# A nanobody against a high-potential iron-sulfur protein

## The starting interface

The target is the high-potential iron-sulfur protein of Caballeronia mineralivorans. Every structure and binding outcome here is a computational estimate, and none has been measured.

Target sequence: MKPSRRHFILRTASLISACVPGANAFAETGSVSESDLTARLLSYRIDATSVDKAEHPKYVSGQVCANCRHYKGLAADRSGPCAIFLGEFVSANGWCSVYGKIER

Starting nanobody: EVQLVESGGGVVQPGGSLRLSCAASGSISAEIISAWYRQAPGKQRELVALIVGIRNSASADSVKGRFTISRVNAKDTVYLQMNSLRPEDTALYYCYMLDYGQPDPPAYWGQGTLVTVSS

The two are predicted to dock like this:
């Protein structure tokens, strides 16, 4: 009889893939540096007012991490976790090139 | 549900090359960050290379000039071309994708593919 257990192997592999703890549950909370690889590629700045508008036409004054849909910090915090940076802390007054306005 | 399957790992001599592939099963958006991470035994997982969308990419300084990430637009596939491999590149290599087009962006990890560089 041909074994029809191929879907069990895929399901087991799926479960292992779905349970990648380092990204979500156990990520160490560090602060993002502007020199980090992801930060450099996304043009992350600790201070949004230092963003080069010629290089980033989408940037509009007033855009900051604190009002970004990926930011998970509290309103009064100076920094908070950002989903783009795997839960590492970004400056509440910062900005990066994948900024997204909070939708109401 | 999206699942990531890595392939292309193996054993290679120093100076050799490998090309890792990461195929996504399921639908992913054009607004995605894709990356390769690696973890050597006893070390922390480290970012190796990332690509935002299709063409905006960079590699970590430790592999710069040797490893190149790329994405094929017609496929939900991300590659890592690894050249001039060294024994210190031996690690389990993980594919990562983040769909930042979503307000609570889903993140996906592969199970990893082993790369061993040894004589």
């Amino acid at each position: 009889m041909k074994p029809s257990r191929r879907h069990f192997i895929l399901r087991t592999a799926s479960l292992i893939s779905a349970c990648v703890p380092g990204a979500n549950a156990f990520a160490e909370t560090g602060s993002v540096s502007e020199s980090d690889l992801t930060a450099r590629l996304l043009s992350y700045r600790i201070d949004a007012t230092s963003v080069d508008k010629a290089e980033h036409p989408k940037y509009v004054s007033g855009q900051v991490c604190a009002n970004c849909r990926h930011y998970k910090g509290l309103a009064a915090d100076r920094s908070g976790p950002c989903a783009i940076f795997l839960g590492e802390f970004v400056s509440a007054n910062g900005w990066c090139s994948v900024y997204g306005k909070i939708e109401r | 549900e999206v699942q990531l399957v890595e392939s292309g790992g193996g054993v290679v001599q120093p100076g050799g090359s490998l090309r890792l592939s990461c195929a996504a099963s399921g639908s992913i958006s054009a607004e995605i960050i894709s990356a390769w991470y690696r973890q050597a035994p006893g070390k922390q997982r480290e970012l190796v290379a990332l690509i935002v969308g299709i063409r905006n990419s960079a590699s970590a300084d430790s592999v710069k000039g040797r490893f190149t990430i790329s994405r094929v637009n017609a496929k939900d596939t991300v590659y890592l071309q690894m050249n001039s491999l060294r024994p210190e590149d031996t690690a389990l290599y993980y594919c990562y994708m983040l769909d930042y087009g979503q307000p609570d962006p889903p993140a996906y990890w592969g199970q990893g593919t082993l790369v061993t560089v040894s004589s």

Numbering runs sequentially along each chain, without an antibody scheme. Residues belong to the binder unless marked as the target's.

CDR2 and the nearby framework cover a target helix. Leu47, Leu50, Val52 and Asn56 lie against a patch formed by target Leu37, Thr38, Leu41 and Leu42, and Asp61 makes a salt bridge with target Arg40.

CDR3 follows the target's loops. Tyr100 and Gly101 form backbone hydrogen bonds to target His70 and Arg69, respectively, and Asp104 pairs with target Lys72. Leu98, Tyr100 and Pro105 share the nonpolar surface of target Ala83, Ile84 and Val98, while Tyr37 and Tyr96 meet target Leu86.

Each step applies its changes to the template, the best design so far, and is judged against it.

## The helix face and the CDR3 backbone

Step 1. Would V52L, A58E and A107Q hurt the binder's predicted grip on the target?

Result: No, they are predicted to improve it. Leu52 keeps target Leu41 and Leu42 and also reaches target Val98. Glu58 lies along the helix and forms a salt bridge with target Arg40, which alanine cannot do. Gln107 meets target Leu86 as Tyr37 and Tyr96 withdraw from it, and Lys64 ends up near the like charge of target Arg40. Longer reach and charge pairing plausibly share the credit. This becomes the template.

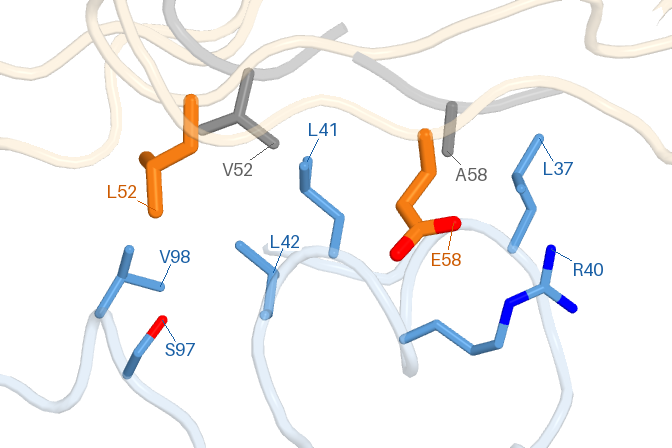
V52L and A58E beside target Leu37, Arg40, Leu41, Leu42 and Val98, with old side chains gray, new ones orange and target residues blue. Dashes in these pictures mark polar contacts in a single prediction; some don't hold up in repeat predictions, and the text doesn't count them.

Step 2. Do S57T and P103H improve computed binding over the template?

Result: No, predicted binding is on a par. Thr57, like serine, only grazes target Leu41. His103 loses proline's backbone hydrogen bond to target Lys72, while Asn56 gains a bond to the backbone of target Leu41, perhaps in compensation. The template stays.

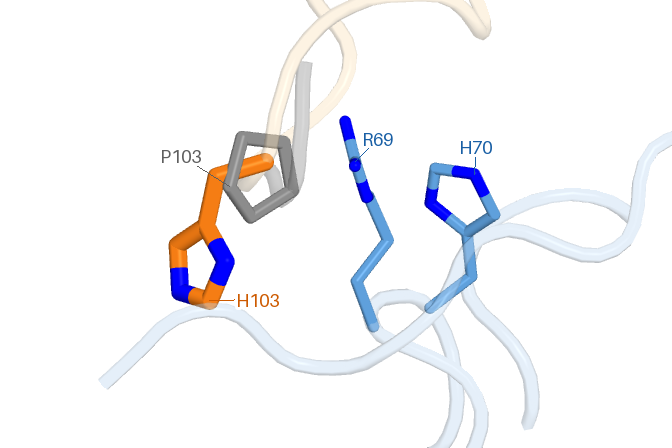
P103H beside target Arg69 and His70.

Step 3. Are S57I, E58T and S59G a help, a hindrance or neither?

Result: A hindrance, by prediction. Ile57 gains contact with target Leu41, and position 59 remains marginal. The short, neutral Thr58 gives up the salt bridge to target Arg40 and most of glutamate's helix contact, probably the greater cost.

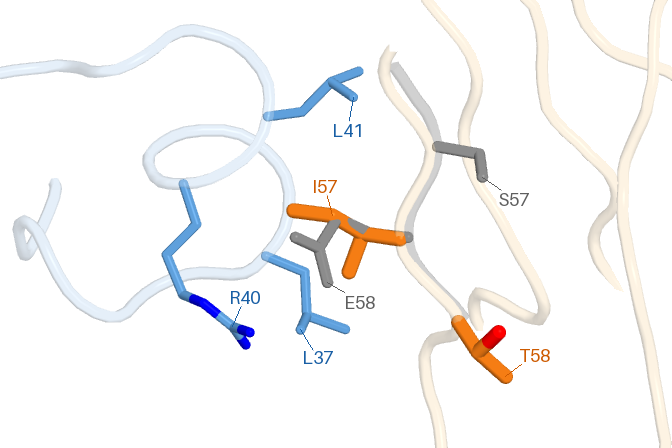
E58T and S57I near target Leu37, Arg40 and Leu41, with the old binder overlaid on the new pose.

Step 4. Would I51L, Y100A and G101L raise or lower predicted binding?

Result: They are expected to lower it. Position 51 stays peripheral, the backbone bonds to target His70 and Arg69 survive, and Ala100 still touches target Val98. These contacts do not explain the decline, though alanine offers far less surface to bury than tyrosine.

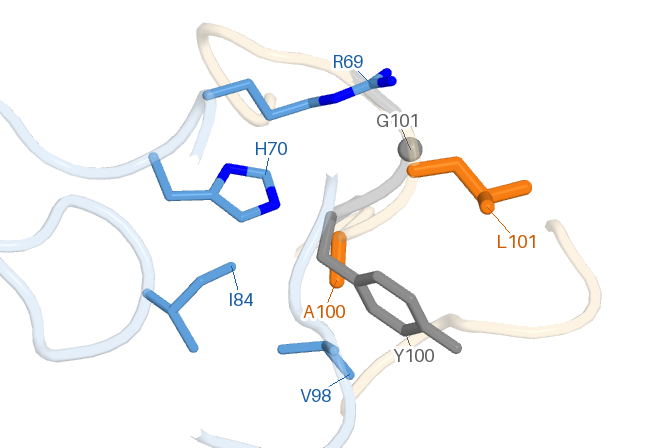
Y100A and G101L with target Arg69, His70, Ile84 and Val98.

## The nonpolar patches and their neighbours

Step 5. What is the verdict on I33V, L52I, L98I and Y100F?

Result: Strongly unfavourable; predicted binding falls sharply, and no reliable bound arrangement emerges. In the template, Ile33 of CDR1 and Leu52 both cover target Leu42, Leu98 meets target Ile84, and Tyr100 meets target Val98. Even conservative swaps alter shape and branching, which may matter here, but no single change can be blamed.

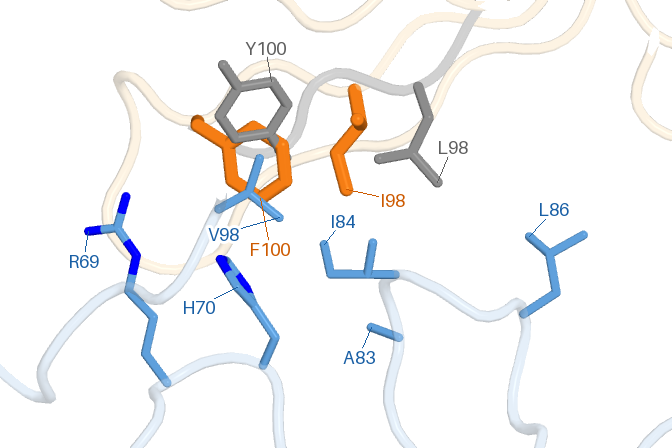
Y100F and L98I with target Arg69, His70, Ala83, Ile84, Leu86 and Val98.

Step 6. Would I33L, L50G, L52F and Y100W be expected to weaken the grip?

Result: Yes, greatly, in the model. Gly50 abandons leucine's close fit against target Leu37, Thr38 and Leu41, probably leaving a gap. Leu33 shifts from target Leu42 to target Leu41, Phe52 adds target Ser97, and Trp100 keeps tyrosine's contacts. The larger rings do not rescue the combination.

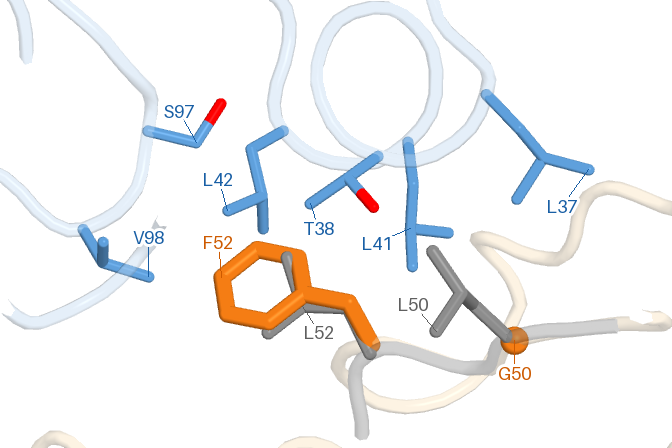
L52F and L50G with target Leu37, Thr38, Leu41, Leu42, Ser97 and Val98.

Step 7. Is predicted binding better with L50M, N56I, Q102E and P105F?

Result: No, computed binding declines. Met50 loses target Leu37, and Ile56 remains marginal. Phe105 spreads onto target Arg69 and Lys72, but the backbone bonds from positions 100 to 103 to target Arg69, His70 and Lys72 disappear, leaving Glu102 without a steady partner. The added bulk may displace the loop.

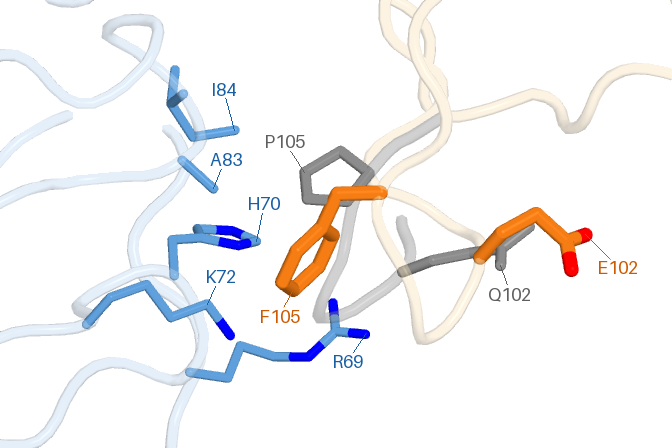
P105F and Q102E with target Arg69, His70, Lys72, Ala83 and Ile84.

Step 8. Do S57G and G101F help or hinder?

Result: They are predicted to hinder. Phe101 keeps the backbone bond to target Arg69, but its ring finds no new partner. Gly57 still skims target Leu41, while neighbouring Glu58 loses its salt bridge to target Arg40. Glycine's flexibility may loosen this part of CDR2.

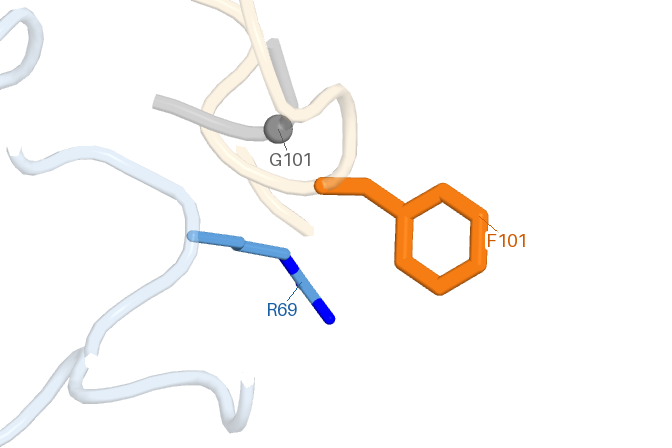
G101F beside target Arg69.

Step 9. Which way would I33Y, Y96H and P105I move modelled binding?

Result: It is predicted to fall a long way. Tyr33 leaves target Leu42 and hydrogen-bonds to the backbone of target Ile84. His96 gains target Leu86, and Ile105 keeps proline's partners. However, CDR3 loses its backbone bonds to target Arg69 and His70, which suggests that the loop is poorly seated.

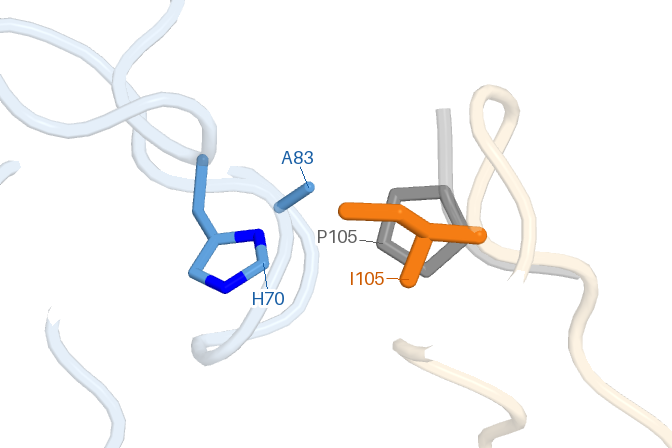
P105I near target His70 and Ala83, with the old binder overlaid on the new pose.

Step 10. How do L50Y, N56W and L98F fare?

Result: Very unfavourably in the prediction, which finds no dependable placement for the binder. Aromatic rings replace the leucines facing the target helix and target Ile84, as well as the peripheral Asn56. Crowding is plausible, but there are no trustworthy new contacts to confirm it.

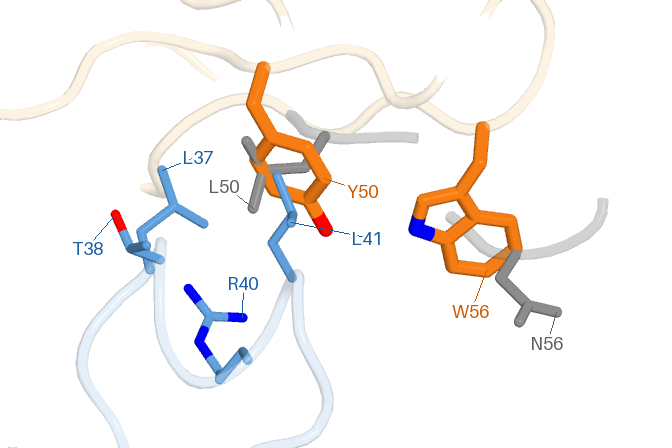
L50Y and N56W with target Leu37, Thr38, Arg40 and Leu41.

## The polar rim and the CDR3 flanks

Step 11. Would E58G, Q102G and P103A hurt predicted binding?

Result: Yes, they are expected to weaken it. Gly102 and Ala103 retain their backbone bonds to target His70 and Lys72. Gly58 cannot pair with target Arg40, and Leu50 and Leu52 lose contact with target Leu37 and Leu41, respectively. The damage appears to lie on the helix side.

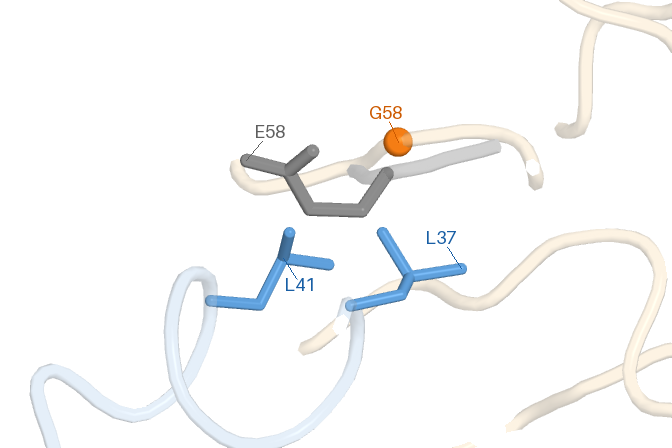
E58G near target Leu37 and Leu41, with the old binder overlaid on the new pose.

Step 12. Do N56K, E58G, Y100L and G101A improve on the template?

Result: No, predicted binding declines steeply. Lys56 gains a hydrogen bond to the backbone of target Leu41, but the salt bridge and the same leucine contacts vanish again. Leu100 touches target Ile84 and Val98, yet positions 100 and 101 lose their backbone bonds to target His70 and Arg69. Loosening both regions at once may explain the size of the drop.

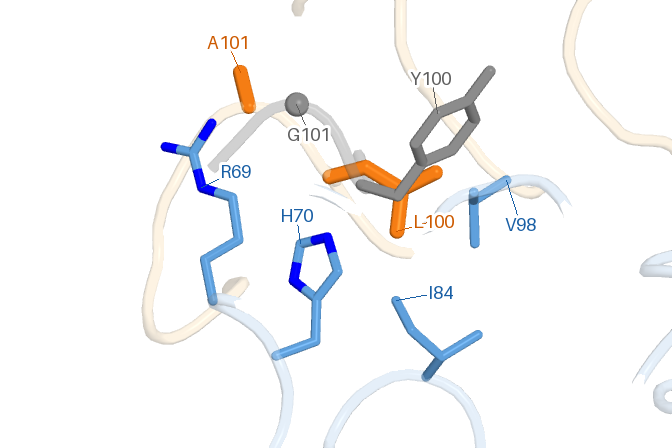
Y100L and G101A with target Arg69, His70, Ile84 and Val98.

Step 13. Are S57P and Y96F a help or a hindrance?

Result: Neither, according to the model. Phe96, lacking tyrosine's hydroxyl, settles against the nonpolar target Leu86. Pro57 makes no steady contact, and Glu58 fits less closely against target Arg40 but keeps the salt bridge. The small shifts seem to cancel, and the template stays.

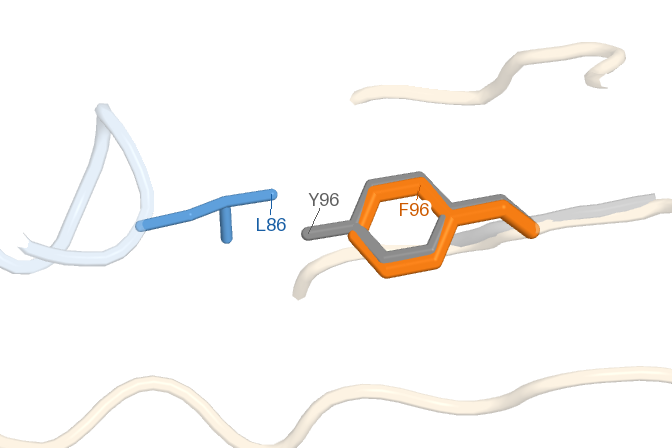
Y96F beside target Leu86.

Step 14. Would N56K and Q102Y raise or lower predicted binding?

Result: They are expected to raise it. Where asparagine only brushed target Leu41, Lys56 lies against it and hydrogen-bonds to target Ser43 and the backbones of target Arg40 and Leu41. Lysine's long chain and amine suit the exposed carbonyls at a helix end. Tyr102 keeps the backbone bond to target His70, so lysine is the likelier contributor. Unlike in step 12, Glu58, Tyr100 and Gly101 remain in place. This becomes the template.

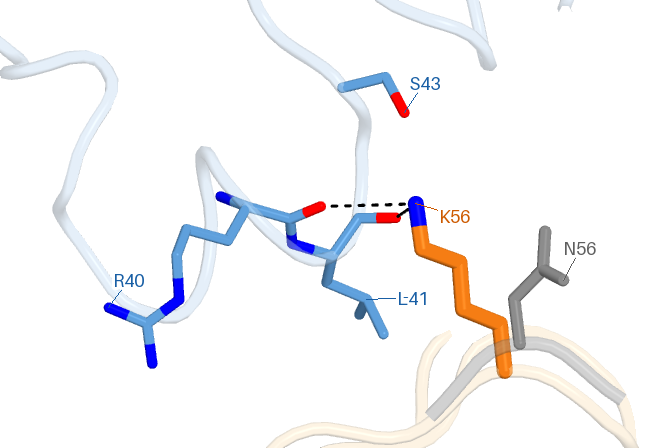
N56K with target Arg40, Leu41 and Ser43.

Step 15. What is the verdict on L52Q, G101L and Q107A?

Result: Unfavourable; computed binding goes down. Gln52 puts a polar amide on a greasy patch and loses target Leu42. Leu101 loses the backbone bond to target Arg69, Ala107 gives up a light touch on target Leu86, and Lys56 no longer bonds to target Arg40. Any of these may contribute.

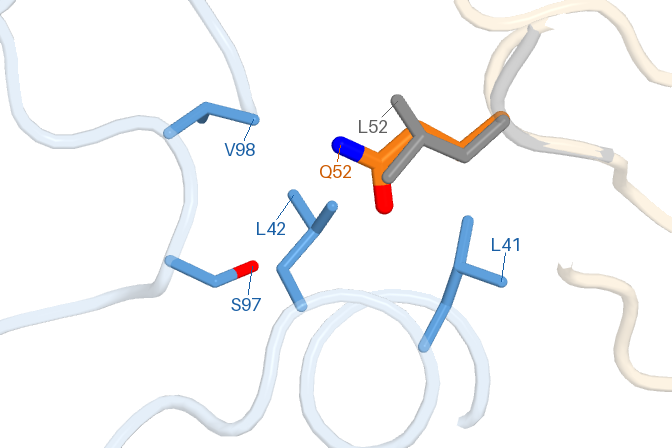
L52Q near target Leu41, Leu42, Ser97 and Val98, with the old binder overlaid on the new pose.

Step 16. Would S57T, Y96L, G101A and P105V hurt the modelled grip?

Result: No, they are predicted to improve it. Proline touches only target Ala83 in this template, whereas Val105 also reaches target His70 and Ile84. Ala101 keeps the backbone bond to target Arg69, Thr57 and Leu96 stay peripheral, and Leu98 gains target Leu86. Compact valine may fill the space without unseating the loop, though its effect is not isolated. These changes are kept.

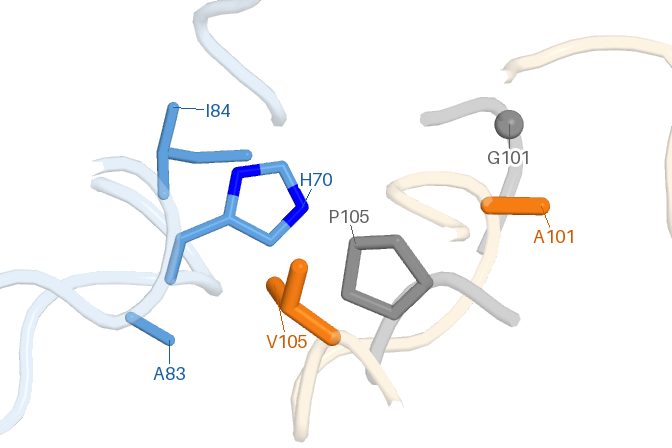
P105V and G101A with target His70, Ala83 and Ile84.

## What the target wants

Step 16 gives the best design overall, predicted to bind far better than the start and with a confidently modelled interface. It carries V52L, N56K, S57T, A58E, Y96L, G101A, Q102Y, P105V and A107Q.

Final nanobody: EVQLVESGGGVVQPGGSLRLSCAASGSISAEIISAWYRQAPGKQRELVALILGIRKTESADSVKGRFTISRVNAKDTVYLQMNSLRPEDTALYYCLMLDYAYPDVPQYWGQGTLVTVSS

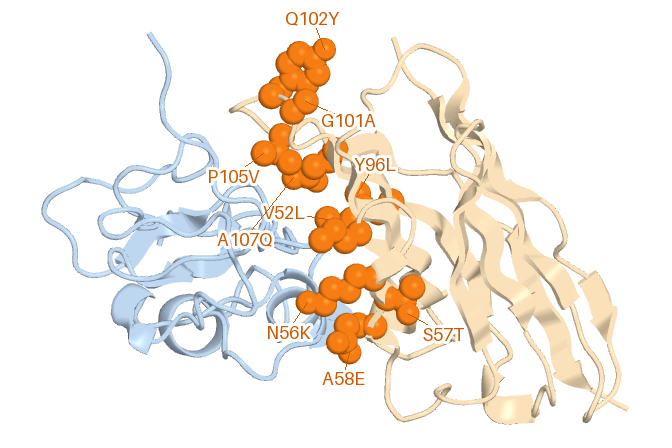
The final complex, with the target pale blue, the binder pale orange and side chains that differ from the start as orange spheres.

Because the changes come in groups, preferences at single positions are inferences.

On the helix, the predictions favor medium aliphatic side chains: Ile33, Leu47, Leu50 and Leu52 covering target Leu37, Thr38, Leu41 and Leu42. At the rim they favor long, charged ones, with Glu58 pairing with target Arg40 and Lys56 bonding to the helix end and target Ser43.

On the loops, they favor a CDR3 whose backbone stays bonded to target Arg69, His70 and Lys72. That goes with tyrosine at 100 and glycine or alanine at 101, plus Leu98 and Val105 to cover target Ala83, Ile84 and Leu86. Positions 57, 96 and 102 tolerate some variety.

The predictions argue against removing the acid at 58, replacing Ile33, Leu50, Leu52, Leu98 or Tyr100, and placing large side chains at 101 or anything bulkier than valine at 105. An added contact is a poor trade when the salt bridge or the backbone bonds go with it.